The target is thioredoxin from Lactobacillales.

Target sequence: MEQFNQDISVLTSVSIQRALDAIQQHENAIFFIGRATCPYCRLFASKLARVVKEIQATVYFVNSQDITQTDLADFRSTYNIPTVPGFVRIINGKVDVRCDSSMTEQDIKSFIQA

Starting binder sequence: SETRLIILAILQELDAIVGMARRGRDIETLAGAMERVSGETEAELEEASPADRRELQAELEAIRQEFRDVARRQ

The predicted pose of the binder on its target:
């Protein structure tokens, strides 16, 4: 069983449209954009899964390996997300992004709870 | 094949980096991203069929050239 699939199972899988909707509606939401074929994403996902279980957060997952998501490239270009893992926080229409697989579990927790 | 689909997805990531360069984002940061993601593409290309490798290596180089052209204009 692939560990990445196990780790993302605690997240809610969505298309990137969910993030666009959250921005438009001024929802507070957290997204992880990533793919199993990226070693940095695998490292990040293991830490994220532990934090999500600990604090029982809702975090959305967008699979960047899904080539049918034609909006994803434009989203990444618009919000300056050059690599995965992409960690996206939307608060009251404001978008904050981290592309940093070295975030600790405490960094991840603080980002979610900000 | 599965490998081909993985490579196509990673090529889309490279296209997004070119798009960011066209928008005037920081070229030095984007060059680093281009090199990292190109390396991931090349690793997958080693697993591809000879026909897919030839085709998709050419696509990778075309995207890299487009990035260099955009970066030169900045």
């Amino acid at each position: 069983m692939e560990q990445f699939n196990q780790d993302i199972s605690v997240l809610t899988s969505v298309s990137i449209q969910r993030a666009l909707d959250a921005i438009q509606q001024h929802e507070n939401a957290i997204f992880f954009i990533g793919r199993a074929t990226c070693p940095y994403c695998r490292l990040f996902a293991s830490k994220l899964a532990r934090v999500v279980k600990e604090i029982q957060a809702t975090v959305y997952f967008v699979n960047s390996q899904d080539i049918t998501q034609t909006d994803l490239a434009d989203f990444r270009s618009t919000y300056n997300i050059p690599t995965v893992p992409g960690f996206v926080r939307i608060i009251n229409g404001k978008v904050d992004v981290r592309c940093d697989s070295s975030m600790t579990e405490q960094d991840i927790k603080s980002f979610i709870q900000a | 094949s599965e490998t081909r689909l993985i490579i196509l997805a990673i090529l889309q990531e490279l296209d997004a980096i070119v798009g960011m360069a066209r928008r005037g984002r920081d070229i030095e940061t984007l060059a680093g991203a281009m090199e990292r993601v190109s390396g991931e593409t090349e690793a997958e290309l080693e697993e591809a069929s000879p026909a897919d490798r030839r085709e998709l290596q050419a696509e990778l180089e075309a995207i890299r050239q487009e990035f260099r052209d955009v970066a030169r204009r900045q």

All structures here are computer models, and every effect on binding is predicted from their interfaces rather than measured.

## Variant 1: position 44

We begin in the binder's second helix with p.Glu44Trp, which is predicted to be advantageous. Glu44 only grazes the target's Thr37, whereas tryptophan rests against it, and the backbone of binder Leu5 gains a hydrogen bond to target Gln65. The broad indole ring probably covers the threonine better than a carboxylate can. This variant becomes the baseline, the design we mutate and compare against until another overtakes it.

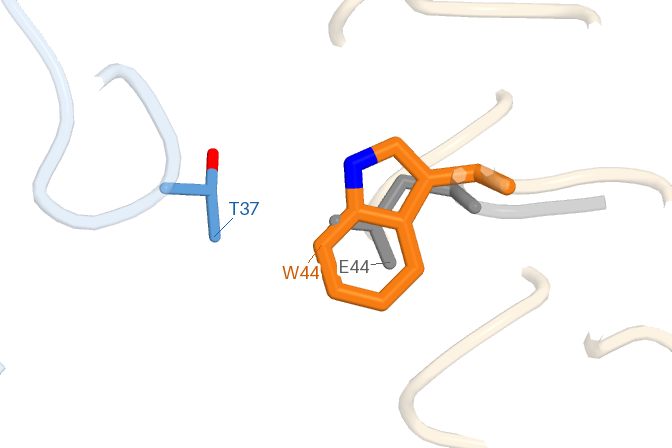
The p.Glu44Trp mutation beside target Thr37, with the old side chain in gray, the new one in orange and target residues in blue. Only one of the repeated predictions is pictured each time, with dashes for its possible hydrogen bonds; the text follows the consensus of the predictions, so the two can differ.

## Variant 2: position 16

With p.Ala16Lys, in the first helix, predicted affinity falls sharply. Ala16 lies against target Ala73, and its backbone hydrogen-bonds to target Ser77. The lysine variant cannot be placed on the target with confidence, so we have no new contacts to inspect. A long, charged side chain may simply not fit where the two helices come so close. We keep alanine.

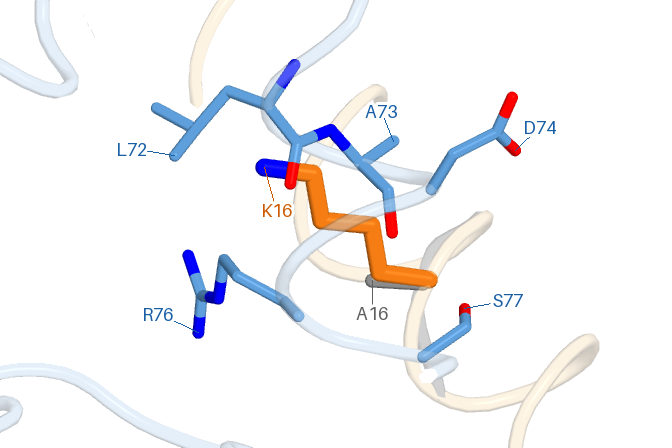
The p.Ala16Lys variant laid onto the earlier pose, near target Ala73, Arg76 and Ser77.

## Variant 3: positions 17 and 20

Next come two first-helix mutations, p.Ile17Phe and p.Met20Leu, and together they are predicted to be severely damaging. In the baseline, Ile17 touches target Pro82, while Met20 nestles among target Arg76, Ser77, Asn80, Ile81 and Pro82. The variant yields no reliable binding pose. A bulky ring could crowd the proline, or branched leucine could fail to follow methionine's flexible path, but we cannot separate the two. Both are dropped.

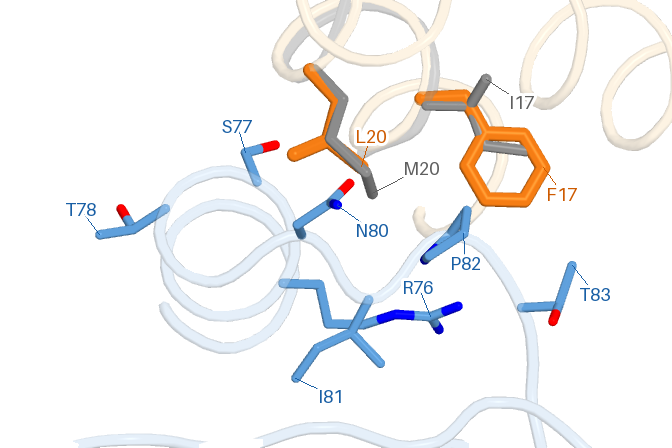
The p.Ile17Phe and p.Met20Leu variant laid onto the earlier pose, with target Arg76, Ser77, Asn80, Ile81 and Pro82 among the residues shown.

## Variant 4: position 10

Also in the first helix, p.Ile10Phe is inferior by the score. Phenylalanine keeps isoleucine's contact with target Arg35 and also reaches target Gln65. Yet binder Ile6 leaves target Thr37, binder Ile17 leaves target Pro82, and a backbone hydrogen bond to Gln65 shifts from binder Leu5 to Ile6. The ring seems to make room for itself at the expense of its neighbors, and the baseline stands.

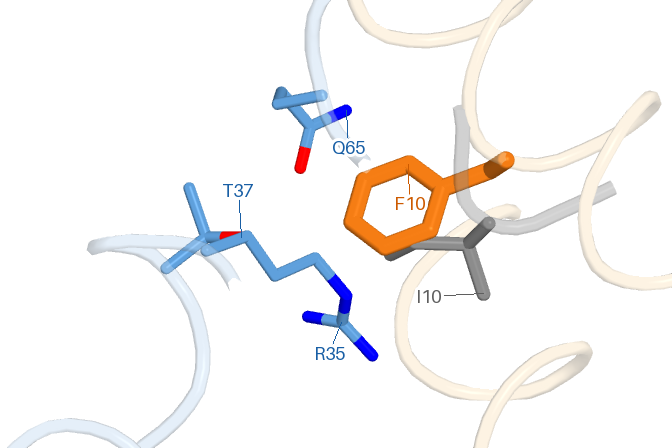
The p.Ile10Phe mutation with target Arg35, Thr37 and Gln65.

## Variant 5: positions 30 and 40

In the second helix, pairing p.Leu30Met with p.Glu40Asn is computed to be highly unfavorable. Leu30 only brushes target Pro82, but Glu40 forms a salt bridge with target Arg35. The variant's placement is too uncertain to give us contacts. Neutral asparagine cannot make that salt bridge, which is a plausible explanation, although the methionine may contribute. Neither mutation is kept.

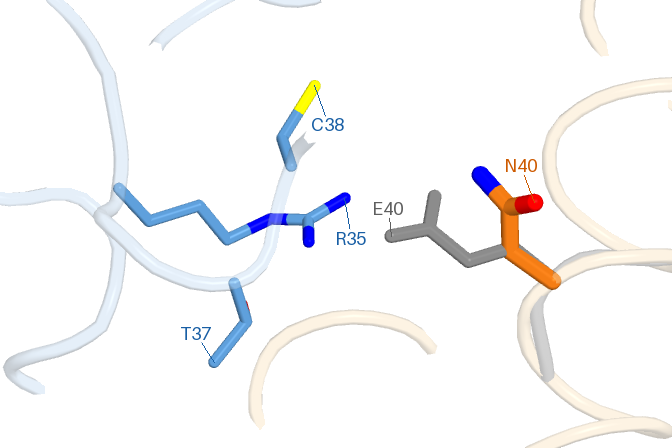
The p.Glu40Asn mutation, with the variant laid onto the earlier pose beside target Arg35, Thr37 and Cys38.

## Variant 6: position 23

Near the end of the first helix, p.Arg23Gln makes predicted affinity decrease. Arg23 lies along target Ser77 and Thr78 and hydrogen-bonds to the latter, while glutamine scarcely reaches either. Binder Arg25 picks up a hydrogen bond to the Ser77 backbone, apparently without making up the difference. The shorter polar side chain may leave this patch too thinly covered, so arginine stays.

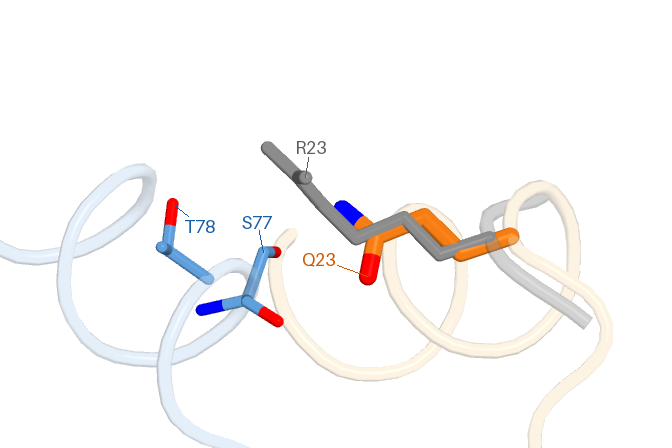
The p.Arg23Gln mutation next to target Ser77 and Thr78.

## Variant 7: position 25

For p.Arg25Asp, in the loop after the first helix, the decrease in predicted affinity is large. Arg25 hydrogen-bonds to the backbone of target Thr78 and leans on target Asn80. Aspartate retains only a faint contact with Asn80. Binder Ala16 also loses its bond to target Ser77, and binder Arg23 trades its bond to Thr78 for one to the Ser77 backbone.

Exposed carbonyl oxygens at the end of a helix suit a long, positive hydrogen-bond donor, and that is probably why a short acid fares poorly here. The baseline is unchanged.

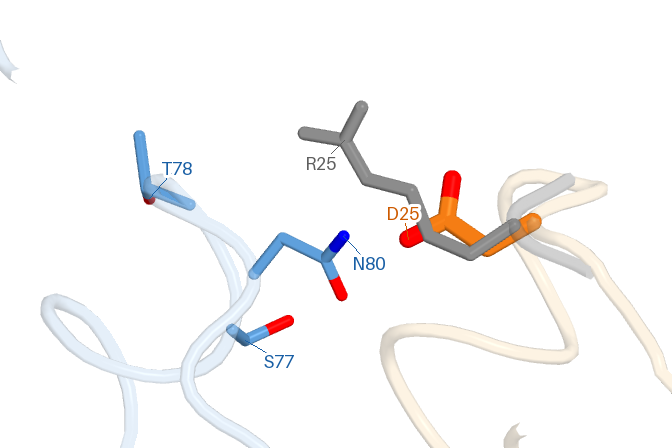
The p.Arg25Asp mutation with target Ser77, Thr78 and Asn80.

## Variant 8: position 10

We return to the first helix with p.Ile10Leu, and predicted affinity rises. Leucine actually makes less contact with target Arg35 than isoleucine does. Elsewhere, binder Ala33 settles against target Pro82, and binder Trp44 stops packing against target Thr37.

These contacts do not clearly explain the gain. Leucine favors helices more than isoleucine does and is less bulky than phenylalanine, so it may let the binder seat itself better. This is our new baseline.

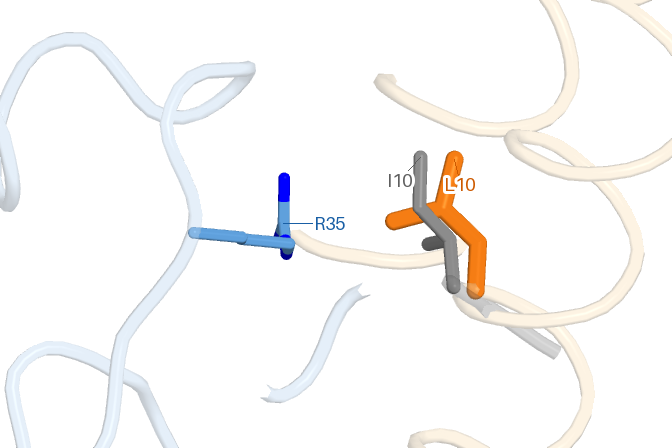
The p.Ile10Leu mutation beside target Arg35.

## Variant 9: positions 11 and 70

Combining p.Leu11Phe in the first helix with p.Val70Ala in the third is superior by the score. Neither position touches the target consistently, before or after, so the interface offers no explanation. One larger and one smaller side chain might adjust the binder's own packing, but we cannot credit either alone. Both are carried into the baseline.

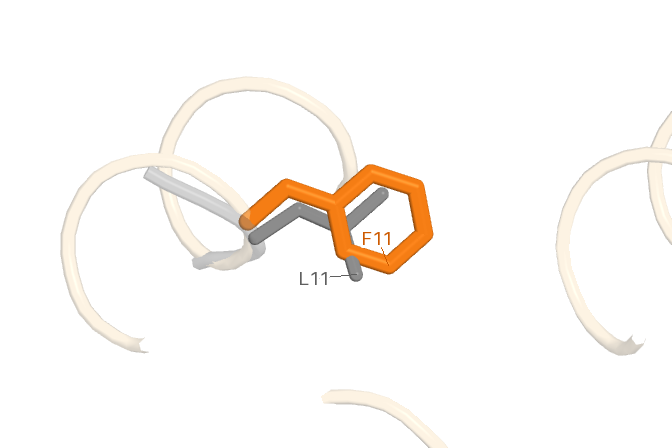
The p.Leu11Phe mutation, with no target residue close enough to be drawn.

## Variant 10: position 36

In the second helix, p.Arg36Ile is predicted to be damaging. Arg36 stretches across target Tyr40 and Thr83 and hydrogen-bonds to the backbone of target Val84. Isoleucine makes no lasting contact with the target. It has neither arginine's reach nor its hydrogen-bonding tip, which likely accounts for the loss. We retain Arg36.

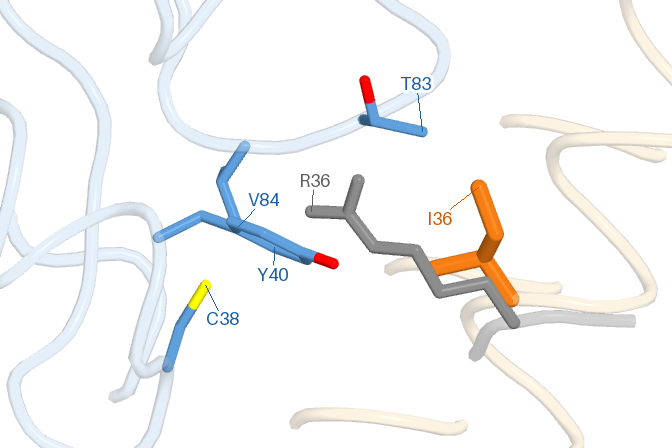
The p.Arg36Ile mutation with target Cys38, Tyr40, Thr83 and Val84.

## Variant 11: position 17

Back in the first helix, p.Ile17Val is predicted to be tolerated, with little change either way. In this baseline Ile17 only skims target Pro82, and valine does the same. The carbon we remove appears to contribute little to the interface. With no clear gain, isoleucine remains.

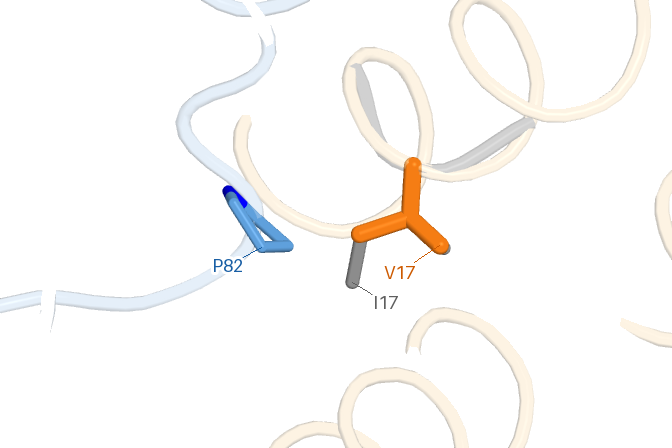
The p.Ile17Val mutation near target Pro82.

## Variant 12: positions 9 and 36

When p.Ala9Gly in the first helix accompanies p.Arg36Asn in the second, predicted affinity falls. Ala9 sits against target Gln65, whereas glycine only hovers near target Ser64, Gln65 and Ile67. Asparagine, like isoleucine before it, loses the Arg36 contacts.

Other contacts rearrange too. Binder Ala16 and Met20 take over packing against target Arg76 from Glu13, binder Ile6 gains a backbone bond to Gln65, and binder Ala33 leaves target Pro82. Losing the arginine could be enough to explain the result, though glycine may also loosen the helix. We keep neither mutation.

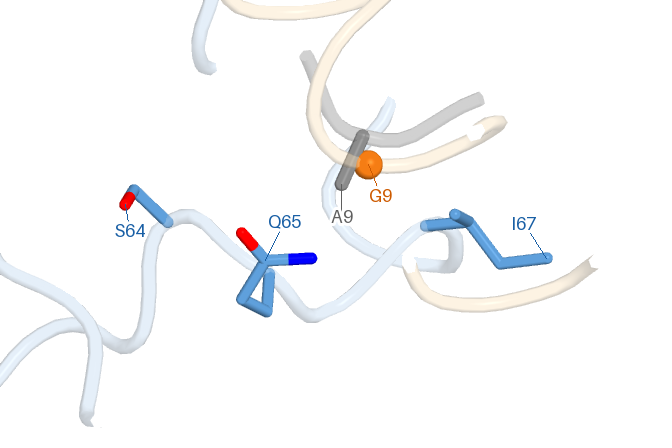
The p.Ala9Gly mutation with target Ser64, Gln65 and Ile67.

## Variant 13: position 27

With p.Ile27Pro, predicted affinity is essentially unchanged. Neither residue makes a persistent contact with the target. Proline often disrupts helices, but this position is at the start of the second helix, where its missing backbone hydrogen usually matters little. The baseline stays as it is.

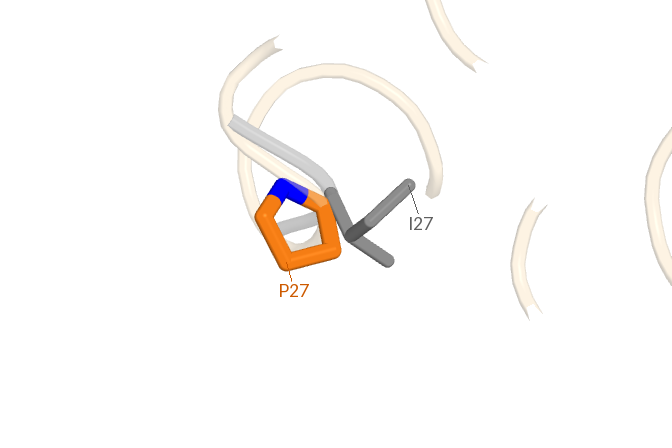
The p.Ile27Pro mutation, with no target residue near enough to be shown.

## Variant 14: position 8

The first-helix mutation p.Leu8Val is computed to be unfavorable. Both side chains rest against target Ile67, so the contacts alone do not explain the difference. Valine is shorter and less suited to a helix, and it may cover that hydrophobic residue less fully. Leucine is retained.

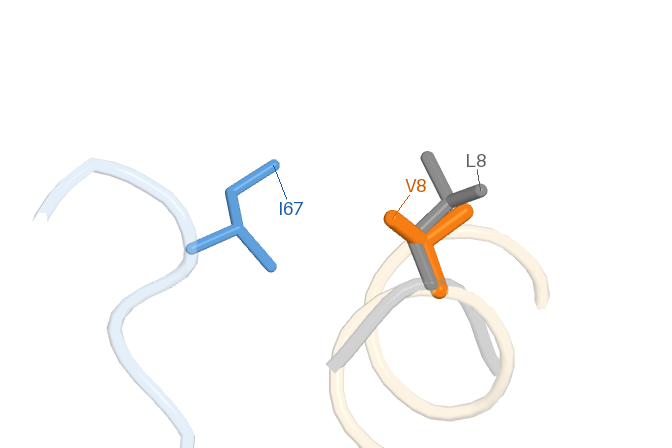
The p.Leu8Val mutation against target Ile67.

## Variant 15: position 40

In the second helix, p.Glu40Asp is far inferior by the score. The salt bridge to target Arg35 survives, but binder Leu8 loses its packing against target Ile67, and binder Glu13 loses its packing against target Arg76. Aspartate is one carbon shorter, so reaching the arginine may pull the binder out of position. Charge alone does not seem sufficient, and we keep glutamate.

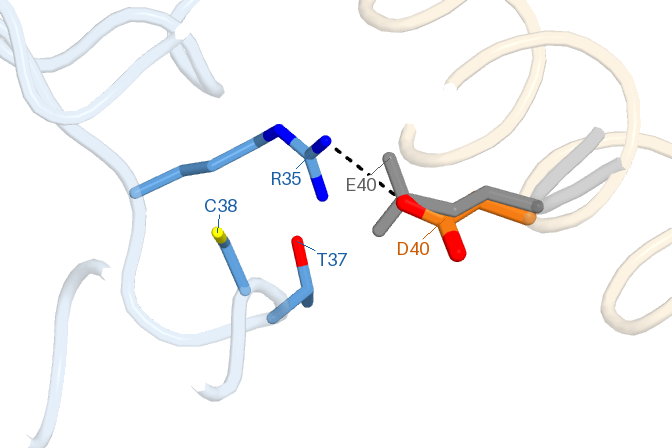
The p.Glu40Asp mutation with target Arg35, Thr37 and Cys38.

## Variant 16: position 20

Predicted affinity decreases steeply with p.Met20Ser, in the first helix. Met20 fills the space among target Ser77, Asn80, Ile81 and Pro82, while serine merely grazes target Arg76 and Ser77.

The surroundings shift as well. Binder Ala16 exchanges its bond to Ser77 for contact with Arg76, binder Arg25 bonds to the Ser77 backbone, binder Leu30 replaces Ala33 against Pro82, and binder Arg36 slips off target Tyr40. A small polar side chain probably leaves a gap that these adjustments cannot fill. Methionine stays.

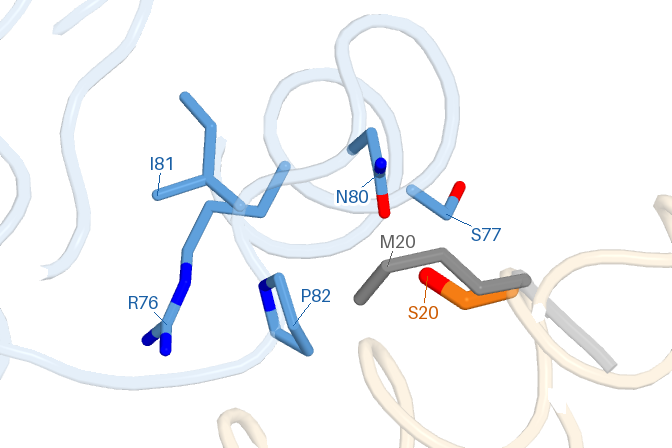
The p.Met20Ser mutation among target Arg76, Ser77, Asn80, Ile81 and Pro82.

## Variant 17: positions 6 and 13

Together, p.Ile6Phe and p.Glu13Arg, both in the first helix, are predicted to be strongly damaging. In the baseline, Ile6 contacts target Thr37. Glu13 forms salt bridges with target Arg35 and Arg76 and hydrogen-bonds to target Ser64. No dependable pose emerges for the variant. Putting a positive charge between two arginines is the likeliest problem, although we cannot rule out crowding by phenylalanine. Both mutations are set aside.

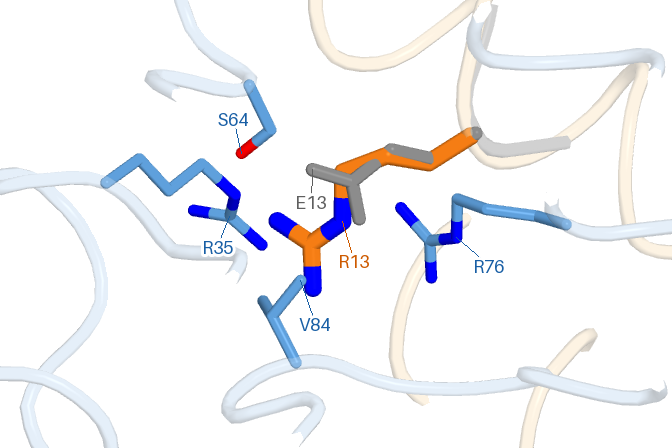
The p.Glu13Arg mutation, with the variant laid onto the earlier pose near target Arg35, Ser64, Arg76 and Val84.

## Variant 18: position 23

Toward the end of the first helix, p.Arg23Leu is computed to be about neutral. Leucine gives up the contact and hydrogen bond with target Thr78 but still rests on target Ser77, and binder Arg25 gains a bond to the Ser77 backbone. Glutamine comes with that same extra bond yet hardly touches Ser77, which suggests that covering the serine matters more here than carrying a charge. The baseline keeps arginine.

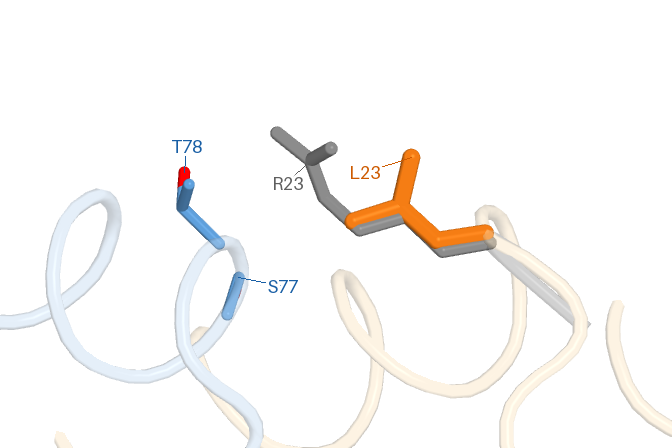
The p.Arg23Leu mutation beside target Ser77 and Thr78.

## What this target wants

The best design is variant 9, which carries p.Ile10Leu, p.Leu11Phe, p.Glu44Trp and p.Val70Ala. It is far superior to the starting binder by the score, and its interface is modelled with confidence.

Final binder sequence: SETRLIILALFQELDAIVGMARRGRDIETLAGAMERVSGETEAWLEEASPADRRELQAELEAIRQEFRDAARRQ

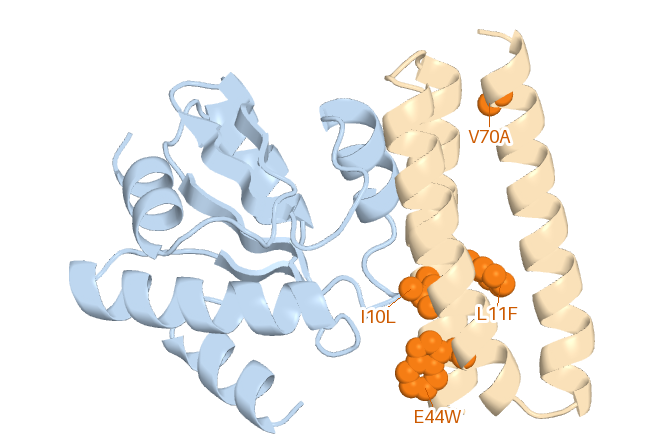
The whole final complex, with the target in pale blue, the binder in pale orange and the side chains that differ from the start as orange spheres.

None of the retained mutations is a steady contact in the final model, so the predictions favor preserving the central contacts and refining around them. They favor acidic binder residues facing the target's arginines: Glu13 between Arg35 and Arg76, and a full-length glutamate at position 40 for Arg35. They also favor long donors to the target backbone, with binder Arg25 reaching Thr78 and binder Arg36 reaching Val84 across Tyr40 and Thr83.

For packing, they favor binder Met20 among target Ser77, Asn80, Ile81 and Pro82, small Ala16 against target Ala73, and Leu8 joining Leu5 and Gln12 on target Ile67. Binder Ile6, Ala9 and Ala33 add contacts with target Thr37, Gln65 and Pro82, respectively. Position 10 does best with leucine, position 23 accepts arginine or leucine, and there is room for valine at 17 or proline at 27.

The predictions argue against a long, charged residue at binder position 16, an aromatic ring at 10 and glutamine at 23. They also disfavor shortening the side chains at 8, 20, 25, 36 and 40 and, on the evidence of paired mutations only, removing the negative charge at 13 or 40.